Designing an antibody against the p47 UBX domain

How does an antibody grip a protein surface where greasy side chains lie among charged groups and loop backbone? It must cover the hydrophobic parts while finding new partners for any polar groups it takes out of water. That is the problem at this site on the UBX domain of the NSFL1 cofactor p47 homolog from Dictyostelium discoideum.

The target sequence is: QSQPTTTVQIRLANGSRLSTTFNHSHTLQDVINYINSSSGSNQSFDLLTGFPQKPVTNPTSTTLKDAGLLNALLIQK

The starting binder is an antibody Fv: VH: QVQLVQSGAEVKKPGASVKVSCKASGYTFTNGYIHWVRQAPGQGLEWMGYIDPYDGETKYNEKFKGKATMTSDTSASTAYMELSSLRSDDTAVYYCARVRVSKTYADYWGQGTTVTVSS VL: DIVMTQSPSTLSASVGDRVTITCKASQSIDLYLAWYQQKPGKAPKLLISDEYKLGSGVPSRFSGSGSGTEFTLTISSLQPDDFATYFCQQFLSVPSTFGQGTKLEIK

This is the structural model for those sequences.
């Protein structure tokens, strides 16, 4: 696929870290699905990002580009 | 093209106040924080705090509470920092810098505003 | 407050040298660290953001590494334009803090 890509880094609730590539057009739901697949859990969680660290409040259908999450560091809470 | 343009140099007497402006262009002003950083002559960088232009939320380094007041005017895409009760050790270059929402780095910096406090 | 300590404070090097600058945090800051370059009379310029991504227009000879408490900025082959002061900054907690700076001088 020739779509633009981005790397997102995720600190999981258990303290481990994931680093993976998404398309700019992938959504927050895609990130959540990746986290769930990697952890083997479907429990709900919040994602925090930025400085100051704040919850990502965009609807989960929002693309990573539109949510401002390109190259983001995310924290699972 | 993102740009932060700061107001010009100021020379003040001890006890006076100064208000530095930082006008943003090239992006939606409410989509990023404005951080303020000072650099005393020959010294390193010191973080003073930030303002979120979206809702006016501020956080200050405790060292500068009572000294600095950060505000913004979204209609002018401009952030301000006022320093009160100036002393000679407030002499420094003051920078504004943008940290986009969801980011943890300052990607664009203003050119700096030199404030000189002398008797 | 998280104290960021850079070493060395001053580094003398020649064009073409490989240069390494270290930044240590007083507690873990995970990967929440950025590197800046500052030339005299100029504002700092972003070199390396989180995940060691290069800032806009930054040459590939710059690279970053590390996590937790120890971080390294490397210049693989020093160029004349690289003589400047370098700062790290942690973005984990308030107050955000900078290292004291490393001045890179021509030998």
């Amino acid at each position: 696929q020739s779509q633009p890509t981005t790397t997102v880094q995720i600190r999981l609730a258990n303290g481990s870290r994931l680093s993976t590539t998404f398309n700019h057009s992938h959504t927050l739901q895609d990130v959540i699905n990746y986290i769930n697949s990697s952890s083997g859990s479907n429990q709900s969680f919040d994602l925090l990002t930025g400085f100051p660290q704040k919850p990502v409040t965009n609807p989960t259908s929002t693309t990573l580009k539109d949510a401002g999450l390109l190259n983001a560091l995310l924290i699972q809470k | 093209q993102v740009q932060l343009v700061q107001s010009g140099a100021e020379v003040k007497k001890p006890g006076a106040s100064v208000k530095v402006s930082c006008k943003a262009s090239g992006y939606t002003f409410t989509n990023g924080y404005i951080h303020w950083v000072r650099q005393a002559p020959g010294q390193g960088l010191e973080w003073m705090g930030y303002i979120d232009p979206y809702d006016g939320e501020t956080k200050y380094n405790e060292k500068f509470k009572g000294k600095a007041t950060m505000t913004s005017d979204t209609s002018a895409s401009t952030a301000y920092m006022e320093l009160s009760s100036l002393r000679s050790d407030d002499t420094a270059v003051y920078y504004c810098a943008r940290v986009r929402v969801s980011k943890t780095y300052a990607d664009y910096w203003g050119q700096g505003t030199t404030v000189t406090v002398s008797s | 407050d998280i104290v960021m300590t850079q070493s060395p404070s001053t580094l003398s090097a020649s064009v073409g040298d490989r240069v390494t600058i270290t930044c240590k945090a007083s507690q873990s800051i995970d990967l929440y660290l950025a590197w800046y370059q500052q030339k005299p009379g100029k504002a700092p310029k972003l070199l390396i953001s989180d995940e060691y991504k290069l800032g806009s227009g930054v040459p590939s000879r710059f690279s970053g590494s590390g996590s937790g408490t120890e971080f390294t900025l490397t210049i693989s082959s020093l160029q004349p334009d690289d003589f400047a002061t370098y700062f790290c900054q942690q973005f984990l907690s308030v107050p955000s803090t900078f290292g004291q700076g490393t001045k890179l001088e021509i030998k």

All structures and outcomes here are computed, not measured. Binder residues are marked heavy or light, and residues with no chain name belong to the target. Numbering runs sequentially along each chain.

At the start, heavy H35, W47 and T104 and light F91, V94 and S96 surround target F51. The light chain also covers L73 and I75, while salt bridges join heavy E57 to K54 and light D30 to R11. Each variant is made from the current lead, initially this design, and compared with it.

Tighter or looser binding after heavy S102N/K103F with light K53G? Looser, by prediction. In the current lead, heavy K103 hydrogen-bonds to the backbone of F51 and L70, light K53 bonds to N71, and heavy S102 only grazes the target. The variant cannot be placed reliably, and the loss cannot be assigned to any one change.

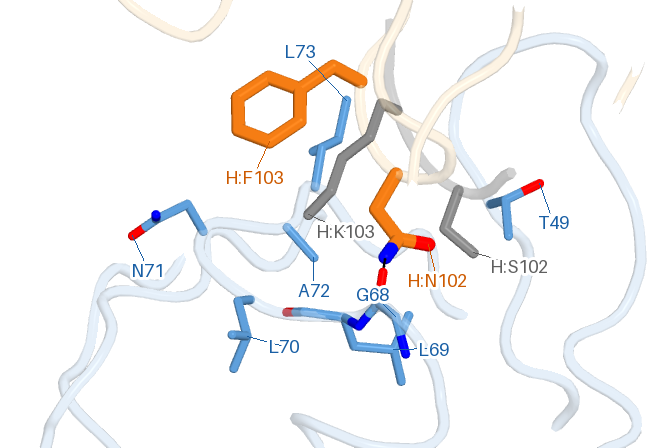
Heavy S102N/K103F is shown near target T49 and G68 to L73, with old side chains gray, new ones orange and target residues blue. These views use one predicted model apiece and draw its polar contacts as dashes; the text follows the consensus of the predictions, so the two can differ.

Would you keep heavy V101E/K103L with light S96F, or drop it? Drop it; predicted binding suffers badly. Heavy V101 has no steady contact beforehand, heavy K103 bonds to target backbone, and light S96 lies against F51. No dependable pose emerges afterward. An awkward charge, a missing hydrogen bond or crowding at F51 could each contribute.

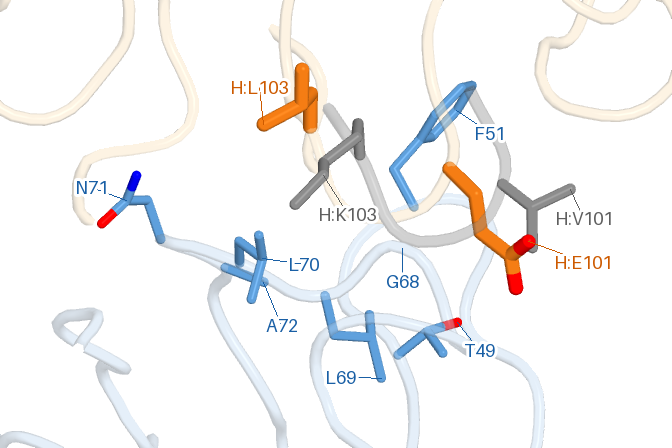
Heavy V101E/K103L is shown with target T49, F51 and G68 to A72.

Is heavy K103R worth making by itself? Not for binding; little difference is expected, so the current lead stays. Arginine preserves the backbone bond with F51 and trades the bond to L70 for bonds to Q9 and the N71 backbone. Heavy S102 gains contact with A72 and L73, but heavy W47 leaves F51 and light L31 leaves Q9. The exchanges appear to cancel.

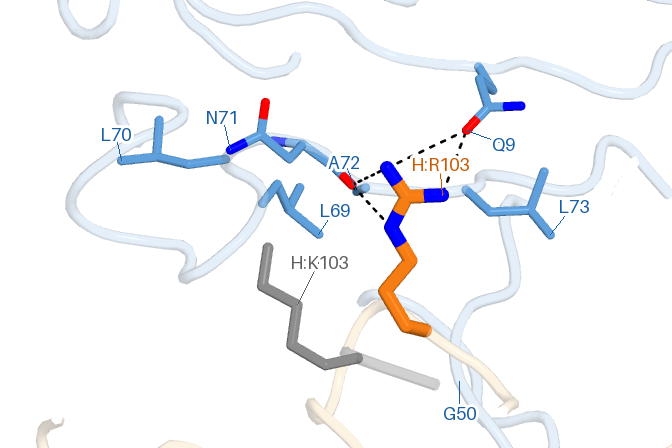
Heavy K103R is shown with target Q9, G50 and L69 to L73.

Does heavy H35M bind more tightly than the current lead? No, less tightly in the model. The histidine rests against F51, whereas the methionine variant has no trustworthy placement. A flexible chain may support the target's ring less well than a compact, rigid histidine does.

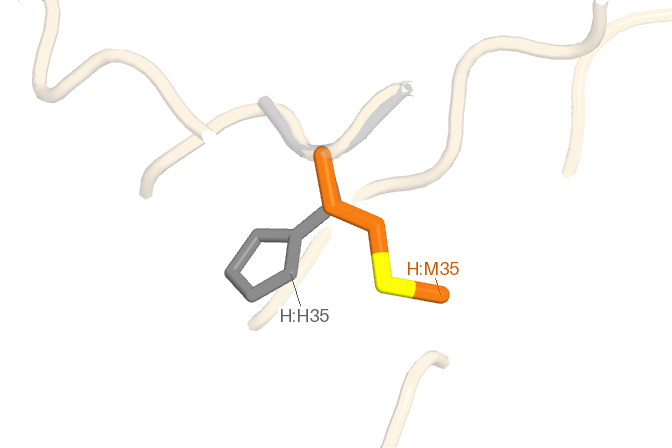
Heavy H35M is shown with the old binder laid onto the new pose and no target residue close enough to draw.

Is binding lost with light F91G? Yes, it is predicted to decline. Light F91 also touches F51, and glycine removes its side chain altogether. The resulting pose is uncertain, but a gap beside F51 or a floppier loop would be plausible causes.

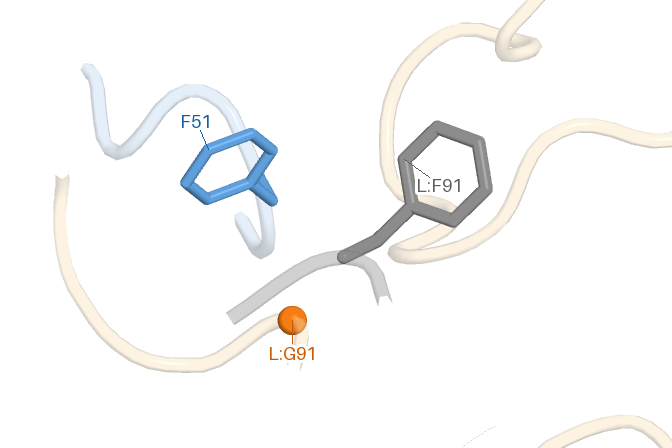
Light F91G is shown with target F51.

Tighter or looser after heavy K103H? Probably looser, though the prediction leaves some doubt. Histidine is shorter than lysine and usually uncharged, so it may be a poorer partner for backbone oxygens around L70. Without a reliable pose, that remains an inference.

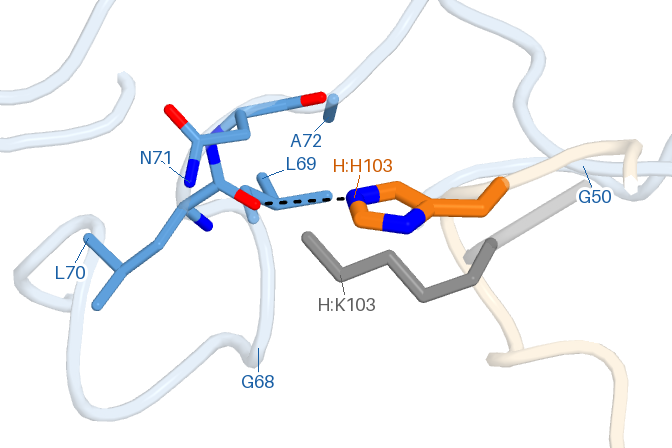
Heavy K103H is shown with target G50 and G68 to A72.

Keep or drop heavy G32A/K103L with light V94L? Drop it; modelled binding weakens. Heavy G32 has no consistent contact to lose, but leucine at heavy 103 cannot make side-chain hydrogen bonds, and light V94 borders F51. The new contacts cannot be established, so the three effects stay entangled.

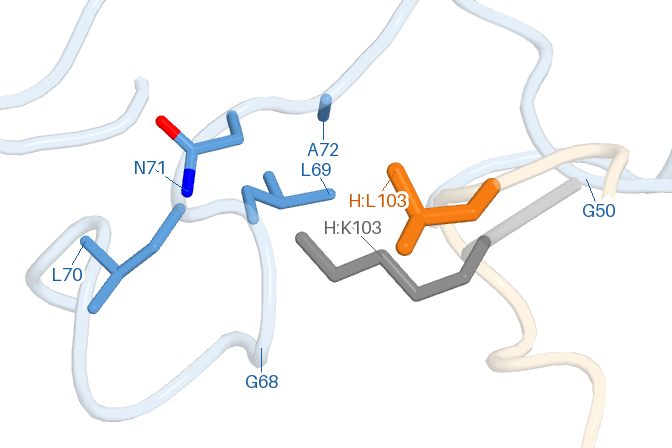
Heavy K103L is shown with target G50 and G68 to A72.

What about light Y32F, is that worthwhile? Not for binding; no real shift is expected, and tyrosine stays. Either ring covers L73 and I75, suggesting that the hydroxyl is dispensable. Elsewhere, heavy R100, V101 and S102 pick up contacts, while heavy W47 and K103 lose their links to F51 and light L31 parts from Q9.

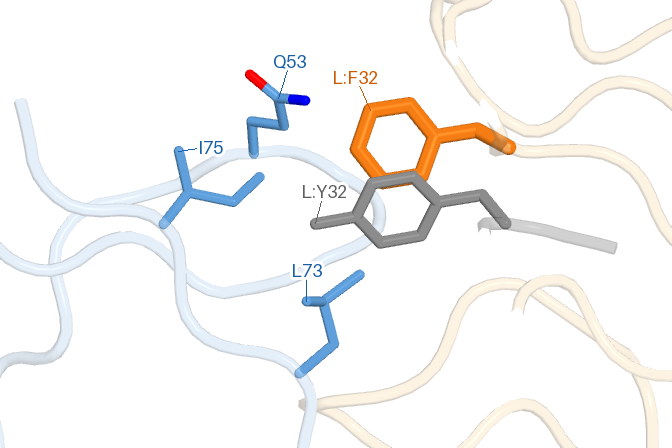
Light Y32F is shown with target Q53, L73 and I75.

Does light V94L alone bind more tightly than the current lead? No, it is predicted to bind less tightly. Valine sits against F51, and with leucine the complex has no convincing arrangement. Both are hydrophobic, so the likely trouble is leucine's extra length or different branching.

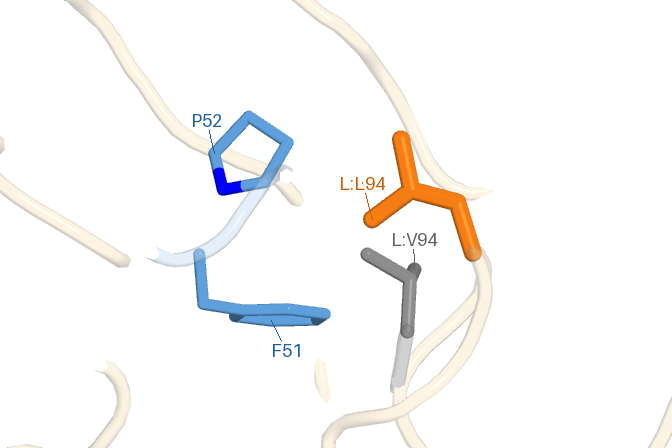
Light V94L is shown with target F51 and P52.

Is binding lost with heavy S102N alone? No, a slight gain is predicted, and this becomes the current lead. Serine only brushes T49, G50 and G68. Asparagine settles against T49 and L69, hydrogen-bonds to the A67 backbone, and bonds to T49 through its own backbone. The longer polar side chain seems to bridge a gap, although light L31 loses touch with Q9.

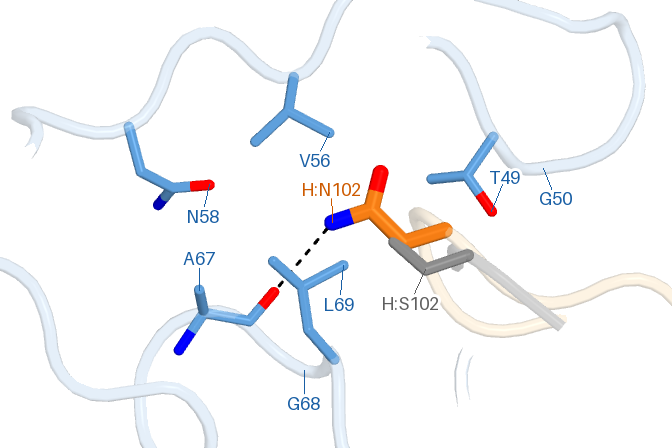
Heavy S102N is shown with target residues including T49, N58, A67 and L69.

Tighter or looser after heavy Y33M/T104M with light F91E? Far looser, the model predicts. Beforehand, heavy Y33 skims F51, P52 and K54, heavy T104 meets G50 and F51, and light F91 meets F51. The variant yields no credible pose. A negative charge beside the greasy F51 ring is a reasonable suspect, but it is not tested separately.

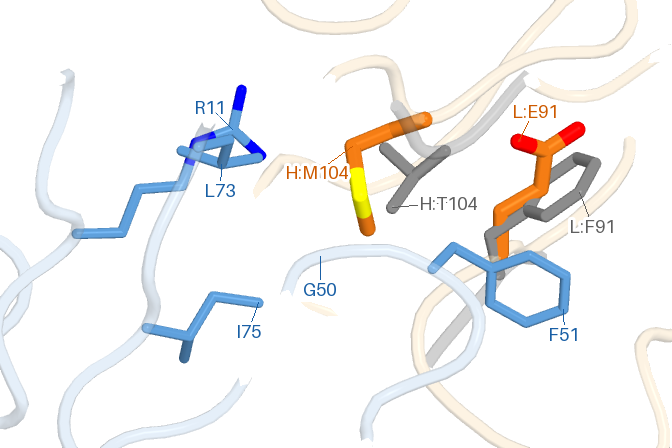
Heavy T104M and light F91E are shown near target R11, G50, F51, L73 and I75, with the old binder laid onto the new pose.

Would you keep heavy T104S with light L31F/Y52P? Keep it; computed binding improves slightly, and all three changes enter the current lead. Light P52 touches N71, where tyrosine had no steady contact. Light F31 stays on L73 without the leucine's contact to R17, and heavy S104 meets G50 and F51 more lightly than threonine. Heavy Y33 gains a hydrogen bond to K54, while light K53 stops leaning on N71. This mixed exchange singles out no cause.

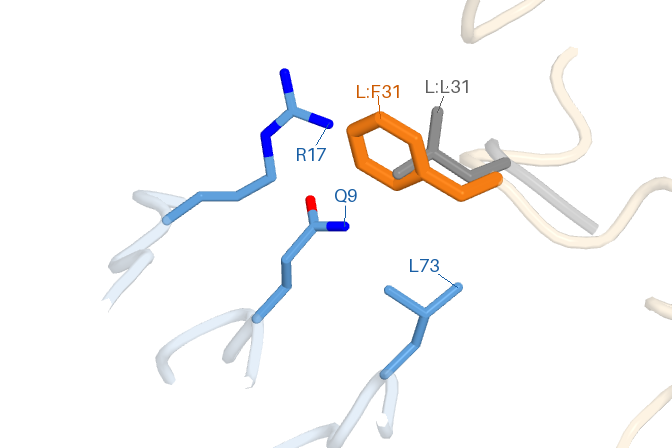
Light L31F is shown with target Q9, R17 and L73.

Is heavy K103R with light F91V/V94T worth it? Yes, a gain in binding is predicted, and the variant becomes the current lead. Light V91 and T94 both remain against F51. Heavy R103 keeps the backbone bond with F51 but gives up lysine's contacts with G68 and L70. The heavy Y33 bond to K54 and the light P52 contact with N71 also go, so the contacts do not explain the gain. Arginine alone was neutral earlier, which hints at the light changes or a joint effect.

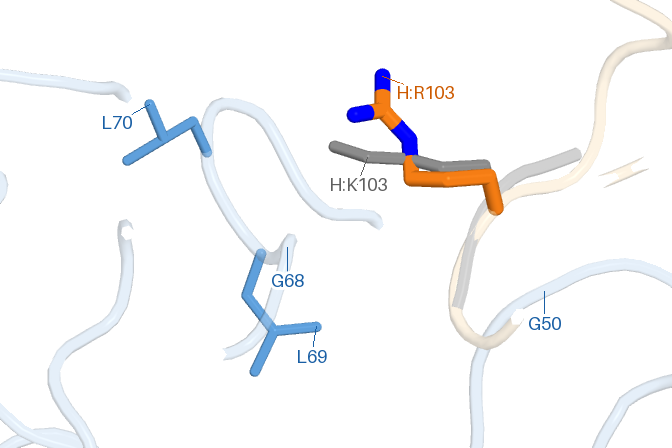
Heavy K103R is shown with target G50, G68, L69 and L70.

Does heavy Y33E with light Y32I/K53Y bind more tightly than the current lead? No, less tightly by computation. Heavy E33 swaps contact with P52 for a salt bridge to K54, which heavy D52 also engages, and heavy S104 gains a hold on F51. Light I32 still touches L73, and light 53 remains without steady contact. However, light D30 loses its bridge to R11 and light T94 leaves F51. Those losses may outweigh the new charge pairs.

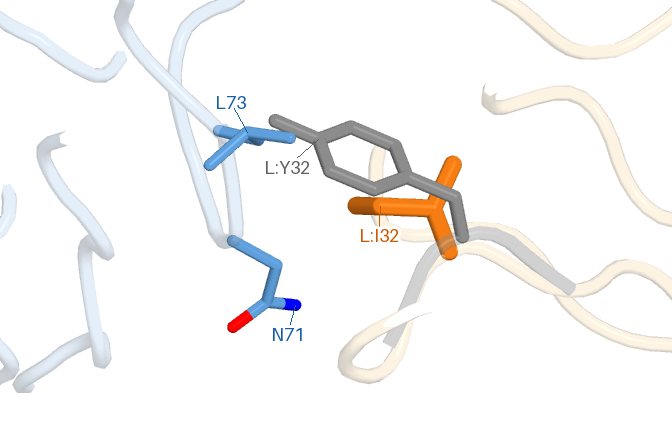
Light Y32I is shown near target N71 and L73, with the old binder laid onto the new pose.

Is binding lost with heavy V99I? No, it is predicted to improve, and the change joins the current lead. Valine and isoleucine both make only glancing contact with F51, so the contacts offer no clear explanation. The extra carbon might fill space within the binder and steady the loop.

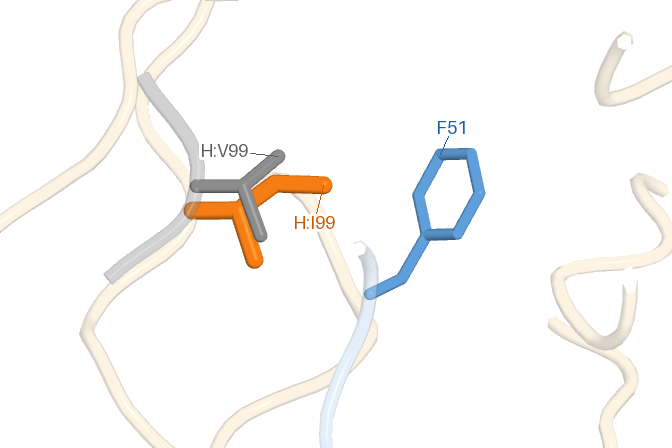
Heavy V99I is shown with target F51.

Tighter or looser after heavy R103K with light F31L/Y32F? Neither, really; predicted binding is about the same, and the current lead stands. Lysine repeats arginine's contacts with F51 and G68. Light L31 lets go of Q9, and light F32 loses a hydrogen bond to the L73 backbone while still covering L73 and I75. Light P52 leaves L70, but heavy I99 and S104 close on F51 and light E51 meets N71, perhaps compensating.

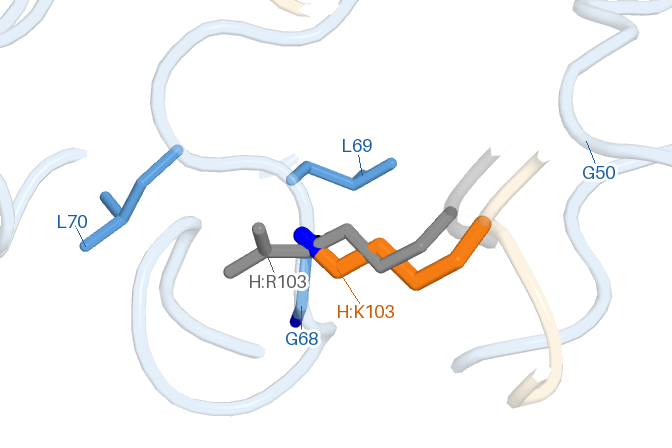
Heavy R103K is shown with target G50, G68, L69 and L70.

The best design overall carries heavy V99I/S102N/K103R/T104S and light L31F/Y52P/F91V/V94T. It is predicted to bind far better than the start, with moderate confidence in its modelled interface.

Its sequence is: VH: QVQLVQSGAEVKKPGASVKVSCKASGYTFTNGYIHWVRQAPGQGLEWMGYIDPYDGETKYNEKFKGKATMTSDTSASTAYMELSSLRSDDTAVYYCARIRVNRSYADYWGQGTTVTVSS VL: DIVMTQSPSTLSASVGDRVTITCKASQSIDFYLAWYQQKPGKAPKLLISDEPKLGSGVPSRFSGSGSGTEFTLTISSLQPDDFATYFCQQVLSTPSTFGQGTKLEIK

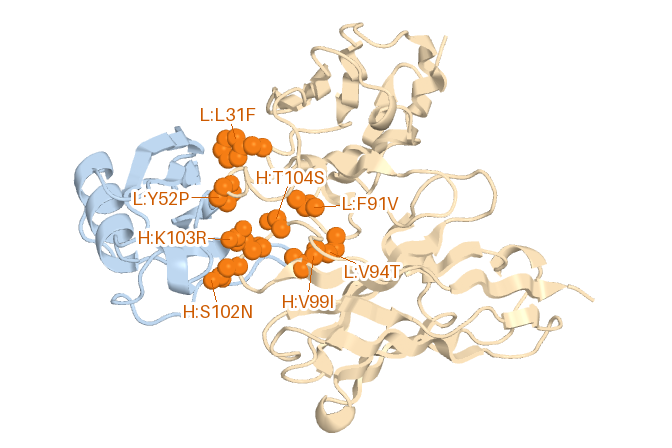
The whole final complex is shown with the target pale blue, the binder pale orange and side chains that differ from the start as orange spheres.

What does this target want from a binder? The predictions favor a well-fitted pocket for F51, lined by heavy H35 and W47 and the compact light V91, T94 and S96, with isoleucine nearby at heavy 99. In the favored design, heavy Y33 and Y50 cover P52, an aromatic ring at light 32 covers L73 and I75, and the acidic heavy E57 and light D30 pair with K54 and R11. Near the target backbone at A67 and G68, the predictions favor asparagine at heavy 102 and a long, positive side chain at heavy 103, either lysine or arginine.

They disfavor methionine at heavy 35, glycine at light 91, leucine at light 94 and probably histidine at heavy 103. Hydrophobic residues at heavy 103, a bulky ring at light 96 and an acid at light 91 also look risky, though these appear only alongside other changes.